Sequential mutations in a nanobody directed at a YolD-like protein from Acholeplasma laidlawii

The most distinctive residue of this site was an aspartate on a target helix, which three consecutive residues of the binder's second loop approached together. Hydrophobic side chains, further acids and a few basic residues surrounded it. The target was a YolD-like protein from Acholeplasma laidlawii, possibly one domain of it, and the binder was a nanobody of 114 residues. Every structure and effect below was computed by a prediction model, not measured, and may not reflect real binding.

Target sequence: MRPYTDRGIIKYSPFDGLAGFVDMMQELRYRLNKKPKPELQEDKLEDMDRIMKSAIQDNKQVTIMYLDDGYVYEYKGFITKLDEINRLLFIDKIKYEINNVIDIIIE
Starting nanobody, the first template: QVQLVESGGGLVQAEGSLRLSCLVSGDIDGYGILGWYRQAPGKQREFVARITFFFIIDYADSVRGRFTISKDNSKKTLYLQMGSLQPEDTAVYYCRLKSGGVYWGQGTQVTVSS

Predicted complex (target, then binder):
Amino acid sequence: MRPYTDRGIIKYSPFDGLAGFVDMMQELRYRLNKKPKPELQEDKLEDMDRIMKSAIQDNKQVTIMYLDDGYVYEYKGFITKLDEINRLLFIDKIKYEINNVIDIIIE
Amino acid sequence: QVQLVESGGGLVQAEGSLRLSCLVSGDIDGYGILGWYRQAPGKQREFVARITFFFIIDYADSVRGRFTISKDNSKKTLYLQMGSLQPEDTAVYYCRLKSGGVYWGQGTQVTVSS
């Protein structure tokens, strides 16, 4: 009797299947927890314009809130450049797309 | 005094495109929120798009991905590029400026035939 072998009977690993399931569930949770871009009211947008003007003119520290792939993050720093052509806001060494900024305050 | 003058409206077939312009004239300091609103017959005026002085842009969900707002500060002109037009987009389109007060244009008719 030859040993039970290689006719394709063992073509998969149950352990590989479990690891793939965990990765799939983690990816699903990431996708399900994404937030849409908030609708910013007009008075909020006016305040953000005023804050940007003041912070640039007086070199004041700001905190921005920005949306990245459905998640909101904060950063505190100084506005170092505004690129109106490409619509980029530079805070310290980091560039942000203006469309992704959802709040800005002066510290 | 501030004046807003829209142009570029007209009749277009479904899936067509139009570009609206709004010339802003008068004694303003250049800061303010520019926007487009529309009003279909028998309906309330509704928000379409806005752009702030520092180029923060927002769209109504019904037009996102099909319409593009832009401005040219040197020409004091606001634009709305409208693509993939549908009969539901038929309305009078108004230019609006909020800068201390609220100013409206006269409106321009956009009619999208099926």

Residues were numbered sequentially along each chain, not by an antibody scheme. The aspartate was target D49. Binder T52 hydrogen-bonded to it, and the backbones of binder F53 and F54 did the same. Binder F54 also lay against target M52, K53 and L82, while binder I56 covered target L45, M48 and I98. Binder F55 reached target E84 and R87. From the first loop, binder I33 met target L45, E42 and E46, and Y31 met K53. Binder R50 contacted target L45. In the third loop, binder R96 and K98 formed salt bridges with target E42 and E46, respectively.

The first candidate carried the mutation T52I in the second loop. Binder T52 had rested on target L45 and hydrogen-bonded to D49. Bottom line on T52I: poorer predicted binding, so the template was kept. The model did not settle on a position for I52. Isoleucine cannot hydrogen-bond through its side chain, so losing the link to target D49 probably contributed.

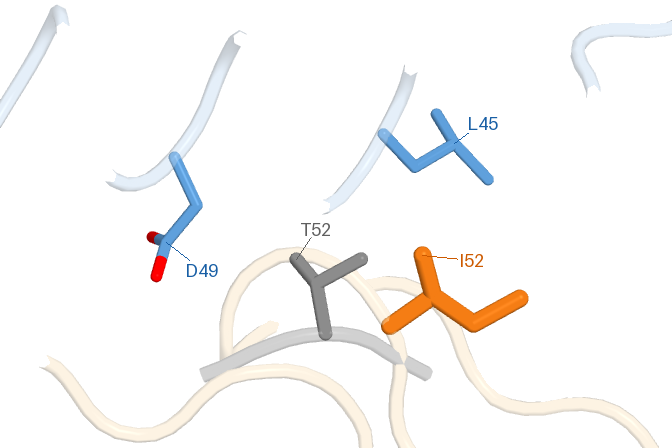
Close-up of T52I, with the old side chain in gray, the new one in orange, and target residues L45 and D49 in blue. Only one of the repeated predictions is pictured each time, with dashes for its possible hydrogen bonds; a bond that most other predictions lack is treated as absent in the text.

The next candidate was F54L. Binder F54 had contacted target D49, M52, K53 and L82, with its backbone hydrogen-bonded to D49. With F54L in this binder, predicted binding to the target went down, and the template stayed in place. L54 was not placed reliably. Leucine is smaller than phenylalanine and lacks its ring, so it may have covered less of this surface.

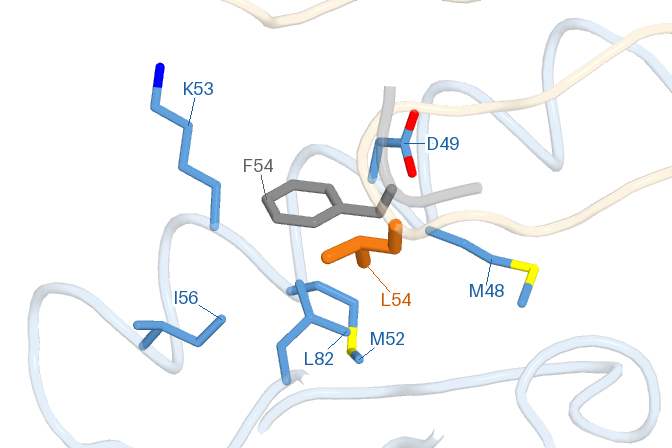
Close-up of F54L with target residues M48, D49, M52, K53, I56 and L82.

Another candidate combined Y31P + K98G. Binder Y31, in the first loop, had touched target K53; binder K98, in the third, had lain against target E42 and E46 and formed a salt bridge with E46. Our model estimated that Y31P + K98G diminished binding, and the template was retained. Neither new residue was positioned with certainty. Glycine removed a positive charge that had faced two target acids, a plausible cost, but the two mutations were not separated.

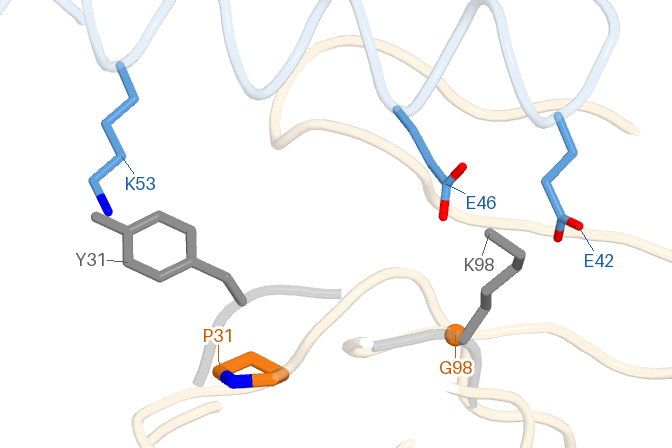
Close-up of Y31P + K98G, laid onto the earlier design's pose, with target residues E42, E46 and K53.

T52S was then examined at the position that had contacted target L45 and D49. Predicted call: binding about the same, and the template was not replaced. S52 made only marginal contact with target D49. Elsewhere, binder F54 gained contact with target I56, while binder F55 lost its contact with R87. Serine is small and keeps a hydroxyl group, which may be why the change was tolerated.

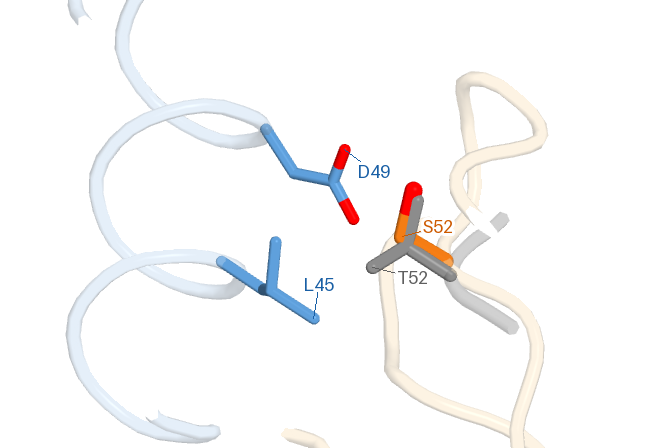
Close-up of T52S with target residues L45 and D49.

T52W was tried at the same position, again replacing the threonine that had rested on target L45 and hydrogen-bonded to D49. Bottom line on T52W: poorer predicted binding, with the template left as it was. The model gave no dependable placement for W52. Tryptophan is far larger than threonine, so the space facing target L45 and D49 may have been too small for it.

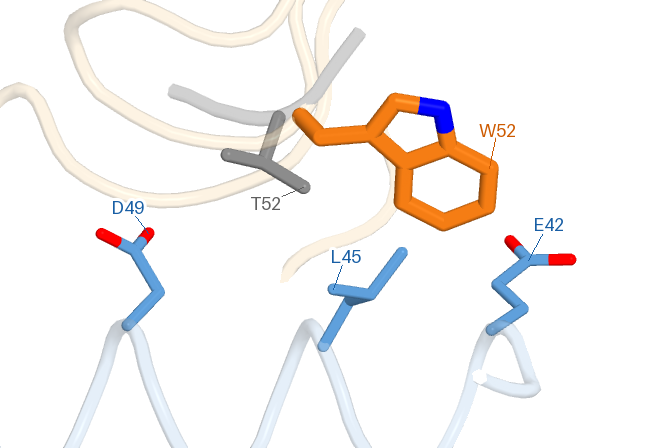
Close-up of T52W with target residues E42, L45 and D49.

The next candidate, F55Y, altered a second-loop residue that had lain against target E84 and R87. With F55Y in this binder, predicted binding went up, and the mutant became the new template. Y55 kept both contacts, and binder F54 gained one with target I56. The listed contacts did not fully explain the gain; the added hydroxyl may have suited a neighborhood of charged target side chains.

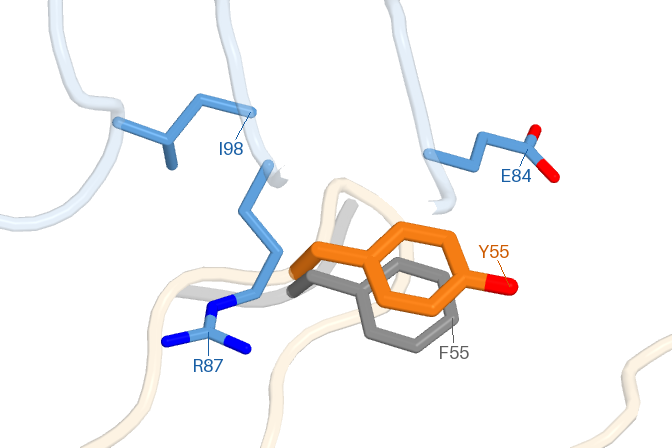
Close-up of F55Y with target residues E84, R87 and I98.

Y31R + F54S was built on that template. Binder Y31 had touched target K53, and binder F54 had covered target D49, M52, K53, I56 and L82 while its backbone hydrogen-bonded to D49. Our model estimated that Y31R + F54S greatly diminished binding, and the template stood. Neither substitute was confidently located. Serine is too small to replace the broad contact of phenylalanine, a likely factor, although the share due to Y31R could not be isolated.

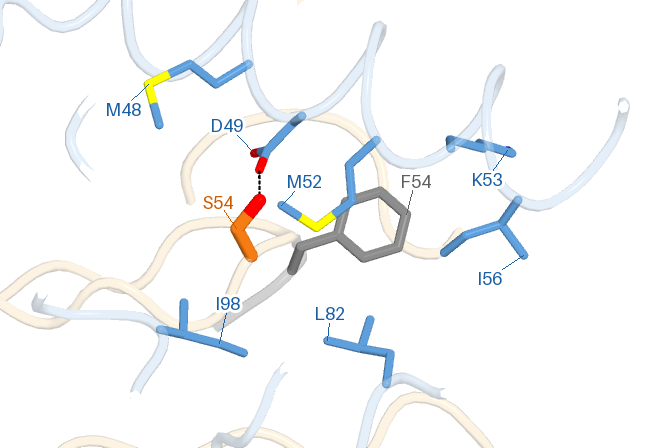
Close-up of F54S with target residues M48, D49, M52, K53, I56, L82 and I98.

The following candidate was T52S + D58A. Binder T52 had contacted target L45 and hydrogen-bonded to D49, whereas binder D58, late in the second loop, had no steady target contact. Predicted call: enhanced binding, and the double mutant became the template. S52 preserved both interactions of T52, and A58 now met target L40. Binder F47 gained contact with target E39, and binder R50 contacted Q41 and hydrogen-bonded to the backbone of L40, giving up its salt bridge with E42. Removing an acid near an acid-rich target surface may have helped, but D58A was never tested alone.

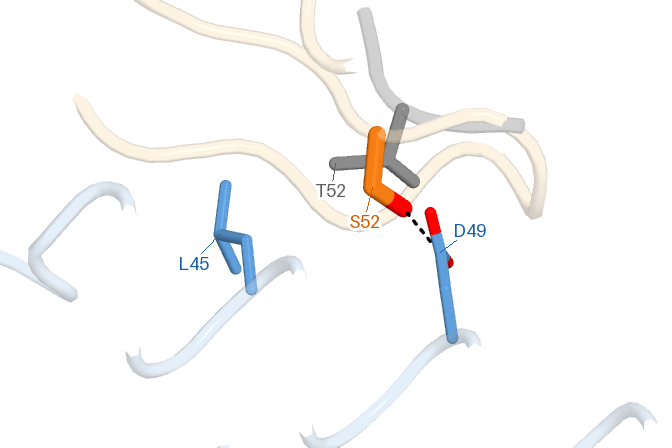
Close-up of T52S with target residues L45 and D49.

R96Y replaced a third-loop arginine that had formed a salt bridge with target E42. Bottom line on R96Y: poorer predicted binding, and the template was carried on unchanged. Y96 still hydrogen-bonded to target E42 and lay against it, but binder I33 lost its own contact with that residue. Tyrosine is neutral, so it probably could not replace the charge attraction that arginine offered the glutamate.

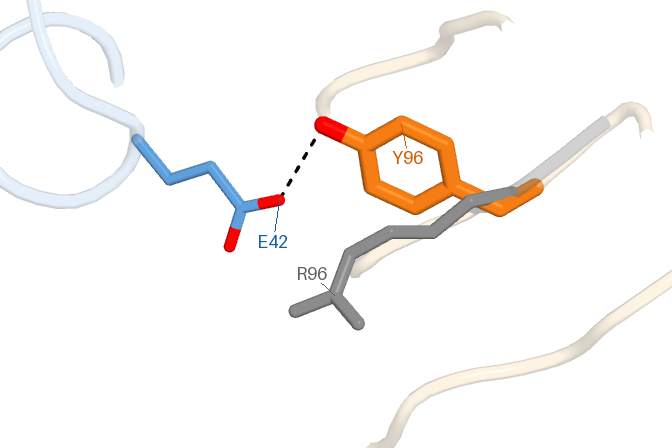
Close-up of R96Y with target residue E42.

F54I was the next candidate. In the template, F54 had lain against target D49, M52, K53 and L82, with a backbone hydrogen bond to D49. With F54I in this binder, predicted binding went down sharply, and the template was not changed. I54 had no well-defined position. Isoleucine, like leucine at this site, is greasy but smaller than phenylalanine and not aromatic, which suggests that hydrophobicity alone was insufficient.

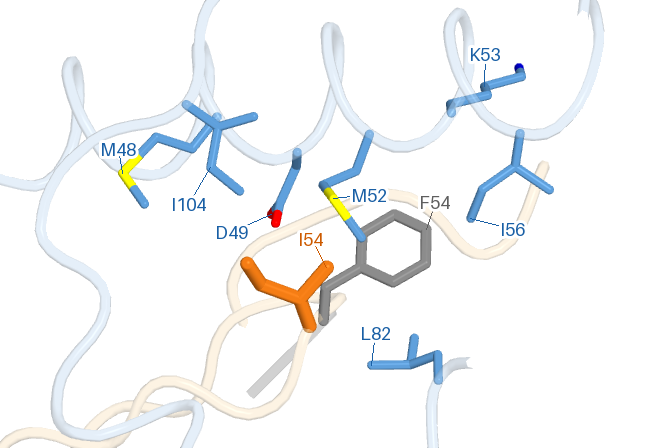
Close-up of F54I with target residues M48, D49, M52, K53, I56, L82 and I104.

S52R + K98A changed two loops at once. Binder S52 had contacted target L45 and hydrogen-bonded to D49; binder K98 had lain against target E42 and E46 and formed salt bridges with D43 and E46. Our model estimated that S52R + K98A strongly diminished binding, leaving the template as before. Both new side chains were poorly defined. Alanine removed the charge that had paired with the target acids, and that may have mattered, but the contribution of S52R remained unknown.

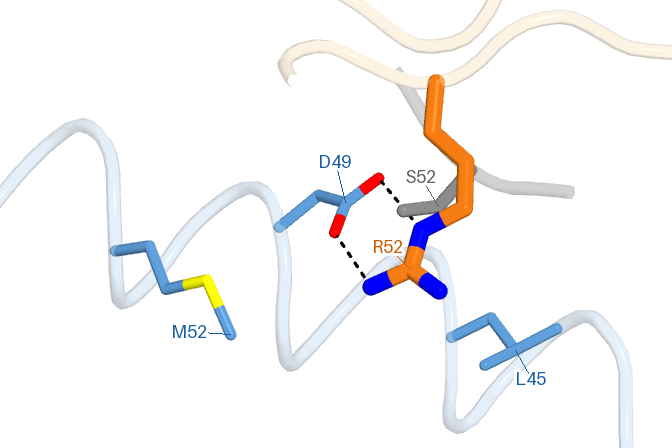
Close-up of S52R with target residues L45, D49 and M52.

I33L was examined in the first loop, where binder I33 had contacted target E42, L45 and E46. Predicted call: reduced binding, so the template persisted. L33 kept target E42 and L45 but lost E46, while binder K98 gained a salt bridge with E42. Leucine is as hydrophobic and as large as isoleucine but branches differently, so shape may have been the issue.

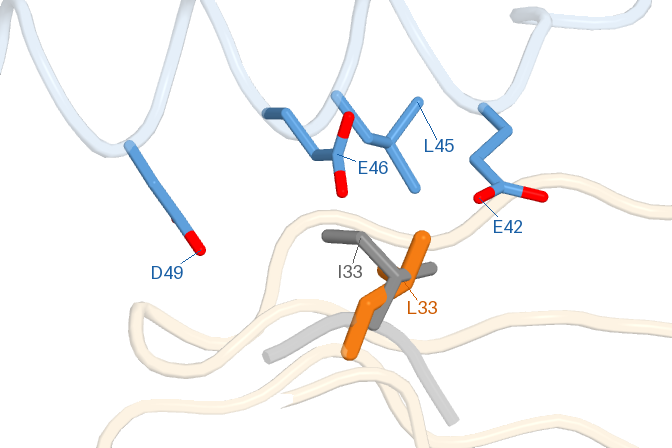
Close-up of I33L with target residues E42, L45, E46 and D49.

The next candidate carried I56R + Y59F. Binder I56 had lain against target L45, M48 and I98, and binder Y59 had only grazed E39. Bottom line on I56R + Y59F: much poorer predicted binding, and the template remained. R56 contacted target L40, L45 and N99 and hydrogen-bonded to the backbones of I98 and V101; F59 had no steady contact. Binder F47 lost target E39, and binder R50 lost Q41 and L45. A charged side chain probably suited this largely hydrophobic patch poorly despite its new hydrogen bonds, though the pair was not tested separately.

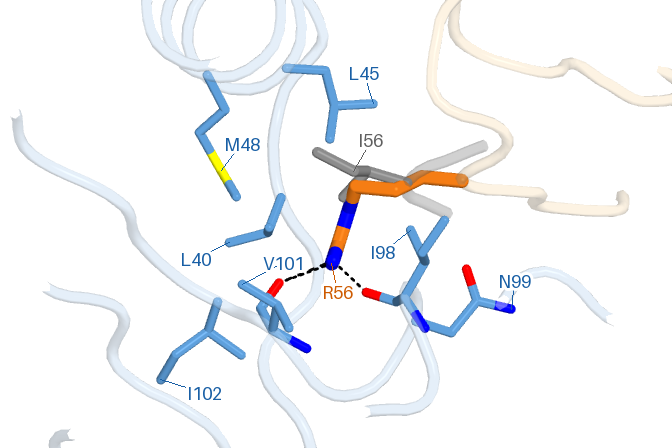
Close-up of I56R with target residues L40, L45, M48, I98, N99, V101 and I102.

R50D altered the arginine that had hydrogen-bonded to the backbone of target L40 and contacted Q41, E42 and L45. With R50D in this binder, predicted binding went down by a wide margin, and the template was held. D50 was not placed with confidence. The mutation put a negative charge near target E42, where repulsion was a likely penalty.

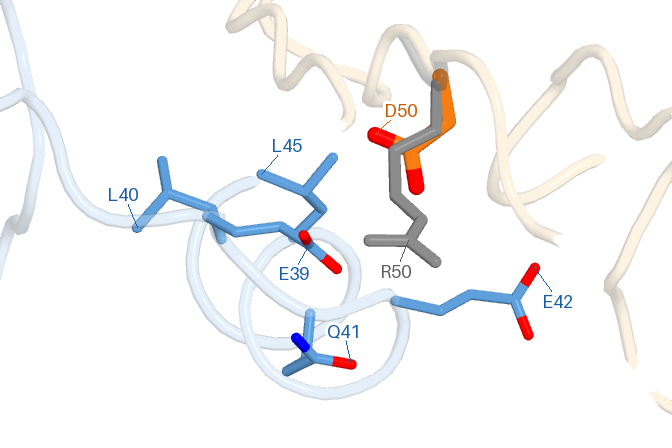
Close-up of R50D, laid onto the earlier design's pose, with target residues E39, L40, Q41, E42 and L45.

I57T changed a second-loop residue whose backbone had hydrogen-bonded to target K37. Our model estimated that I57T boosted binding, and this mutant became the template. T57 kept the backbone hydrogen bond to K37 and added a hydrogen bond to target N99. Exchanging a nonpolar side chain for one with a hydroxyl probably suited the polar asparagine.

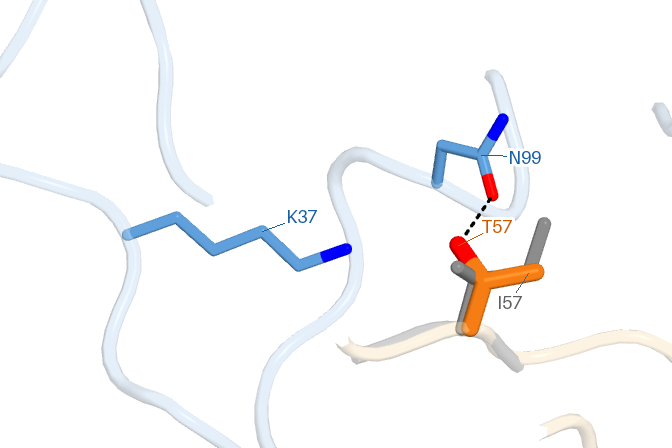
Close-up of I57T with target residues K37 and N99.

R50F returned to the arginine that had hydrogen-bonded to the backbone of target L40 and touched Q41, E42 and L45. Predicted call: reduced binding, with no change of template. F50 contacted only target E42. Binder A58 gained L45, but the contacts of binder F47 with E39 and K98 with E42 disappeared, as did the backbone hydrogen bond from T57 to K37. Phenylalanine has neither the charge nor the hydrogen-bonding side chain of arginine, which may explain the loss.

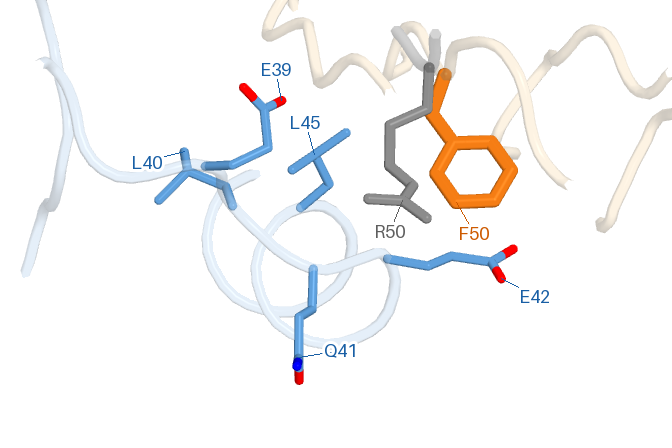
Close-up of R50F with target residues E39, L40, Q41, E42 and L45.

The last candidate combined Y55F + T57I. Binder Y55 had hydrogen-bonded to target E84 and lain against E84, R87 and I98; binder T57 had hydrogen-bonded to N99 and, through its backbone, to K37. Bottom line on Y55F + T57I: far poorer predicted binding, and the template was kept. F55 retained target E84 and R87 but lost I98 and the hydrogen bond. I57 made only slight contact with K37, R87 and N99, and the backbone hydrogen bond from binder K71 to R87 was lost. Both mutations removed a hydroxyl, a shared and plausible cause, but their effects could not be divided.

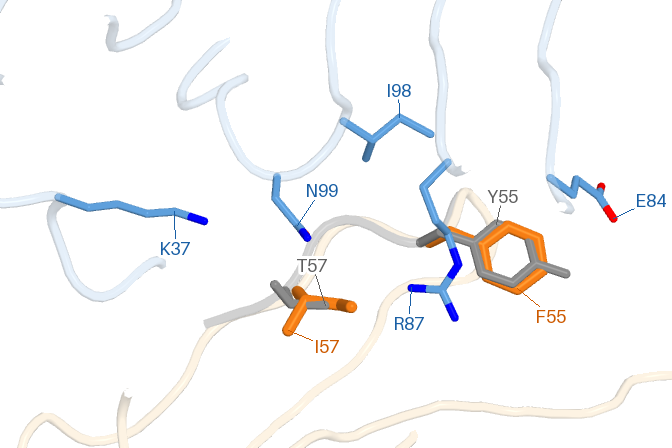
Close-up of Y55F + T57I with target residues K37, E84, R87, I98 and N99.

The best design overall was therefore the template carrying T52S, F55Y, I57T and D58A, predicted to bind far better than the starting nanobody.

Final nanobody: QVQLVESGGGLVQAEGSLRLSCLVSGDIDGYGILGWYRQAPGKQREFVARISFFYITAYADSVRGRFTISKDNSKKTLYLQMGSLQPEDTAVYYCRLKSGGVYWGQGTQVTVSS

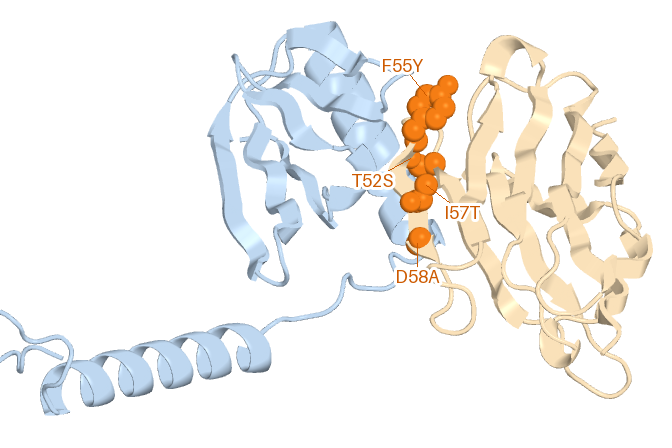
The whole final complex, with the target in pale blue, the binder in pale orange, and the side chains that differ from the start as orange spheres.

Taken together, the predictions favored a binder whose second loop was matched to the target residue by residue. Position 52, facing target D49 and L45, favored a small side chain with a hydroxyl: serine served about as well as threonine, whereas isoleucine and tryptophan did not. Position 54 favored phenylalanine over leucine or isoleucine, and serine there also fared badly, though only alongside another mutation. Position 55 favored tyrosine, near target E84 and R87, and position 57 favored threonine, near N99. Position 56 appeared to need a hydrophobic side chain against target L45 and M48, although arginine was tested there only as part of a pair. Alanine at position 58 came with a gain, but its own share was unresolved.

Around the target's acidic helix, the predictions favored keeping arginine at positions 50 and 96, and isoleucine at 33. Lysine at 98, beside target E42 and E46, was probably useful, but it was changed only in combinations, as was Y31. For this target, the predictions advised against acidic side chains facing E42, bulky ones facing D49, and the loss of hydroxyls near E84 and N99.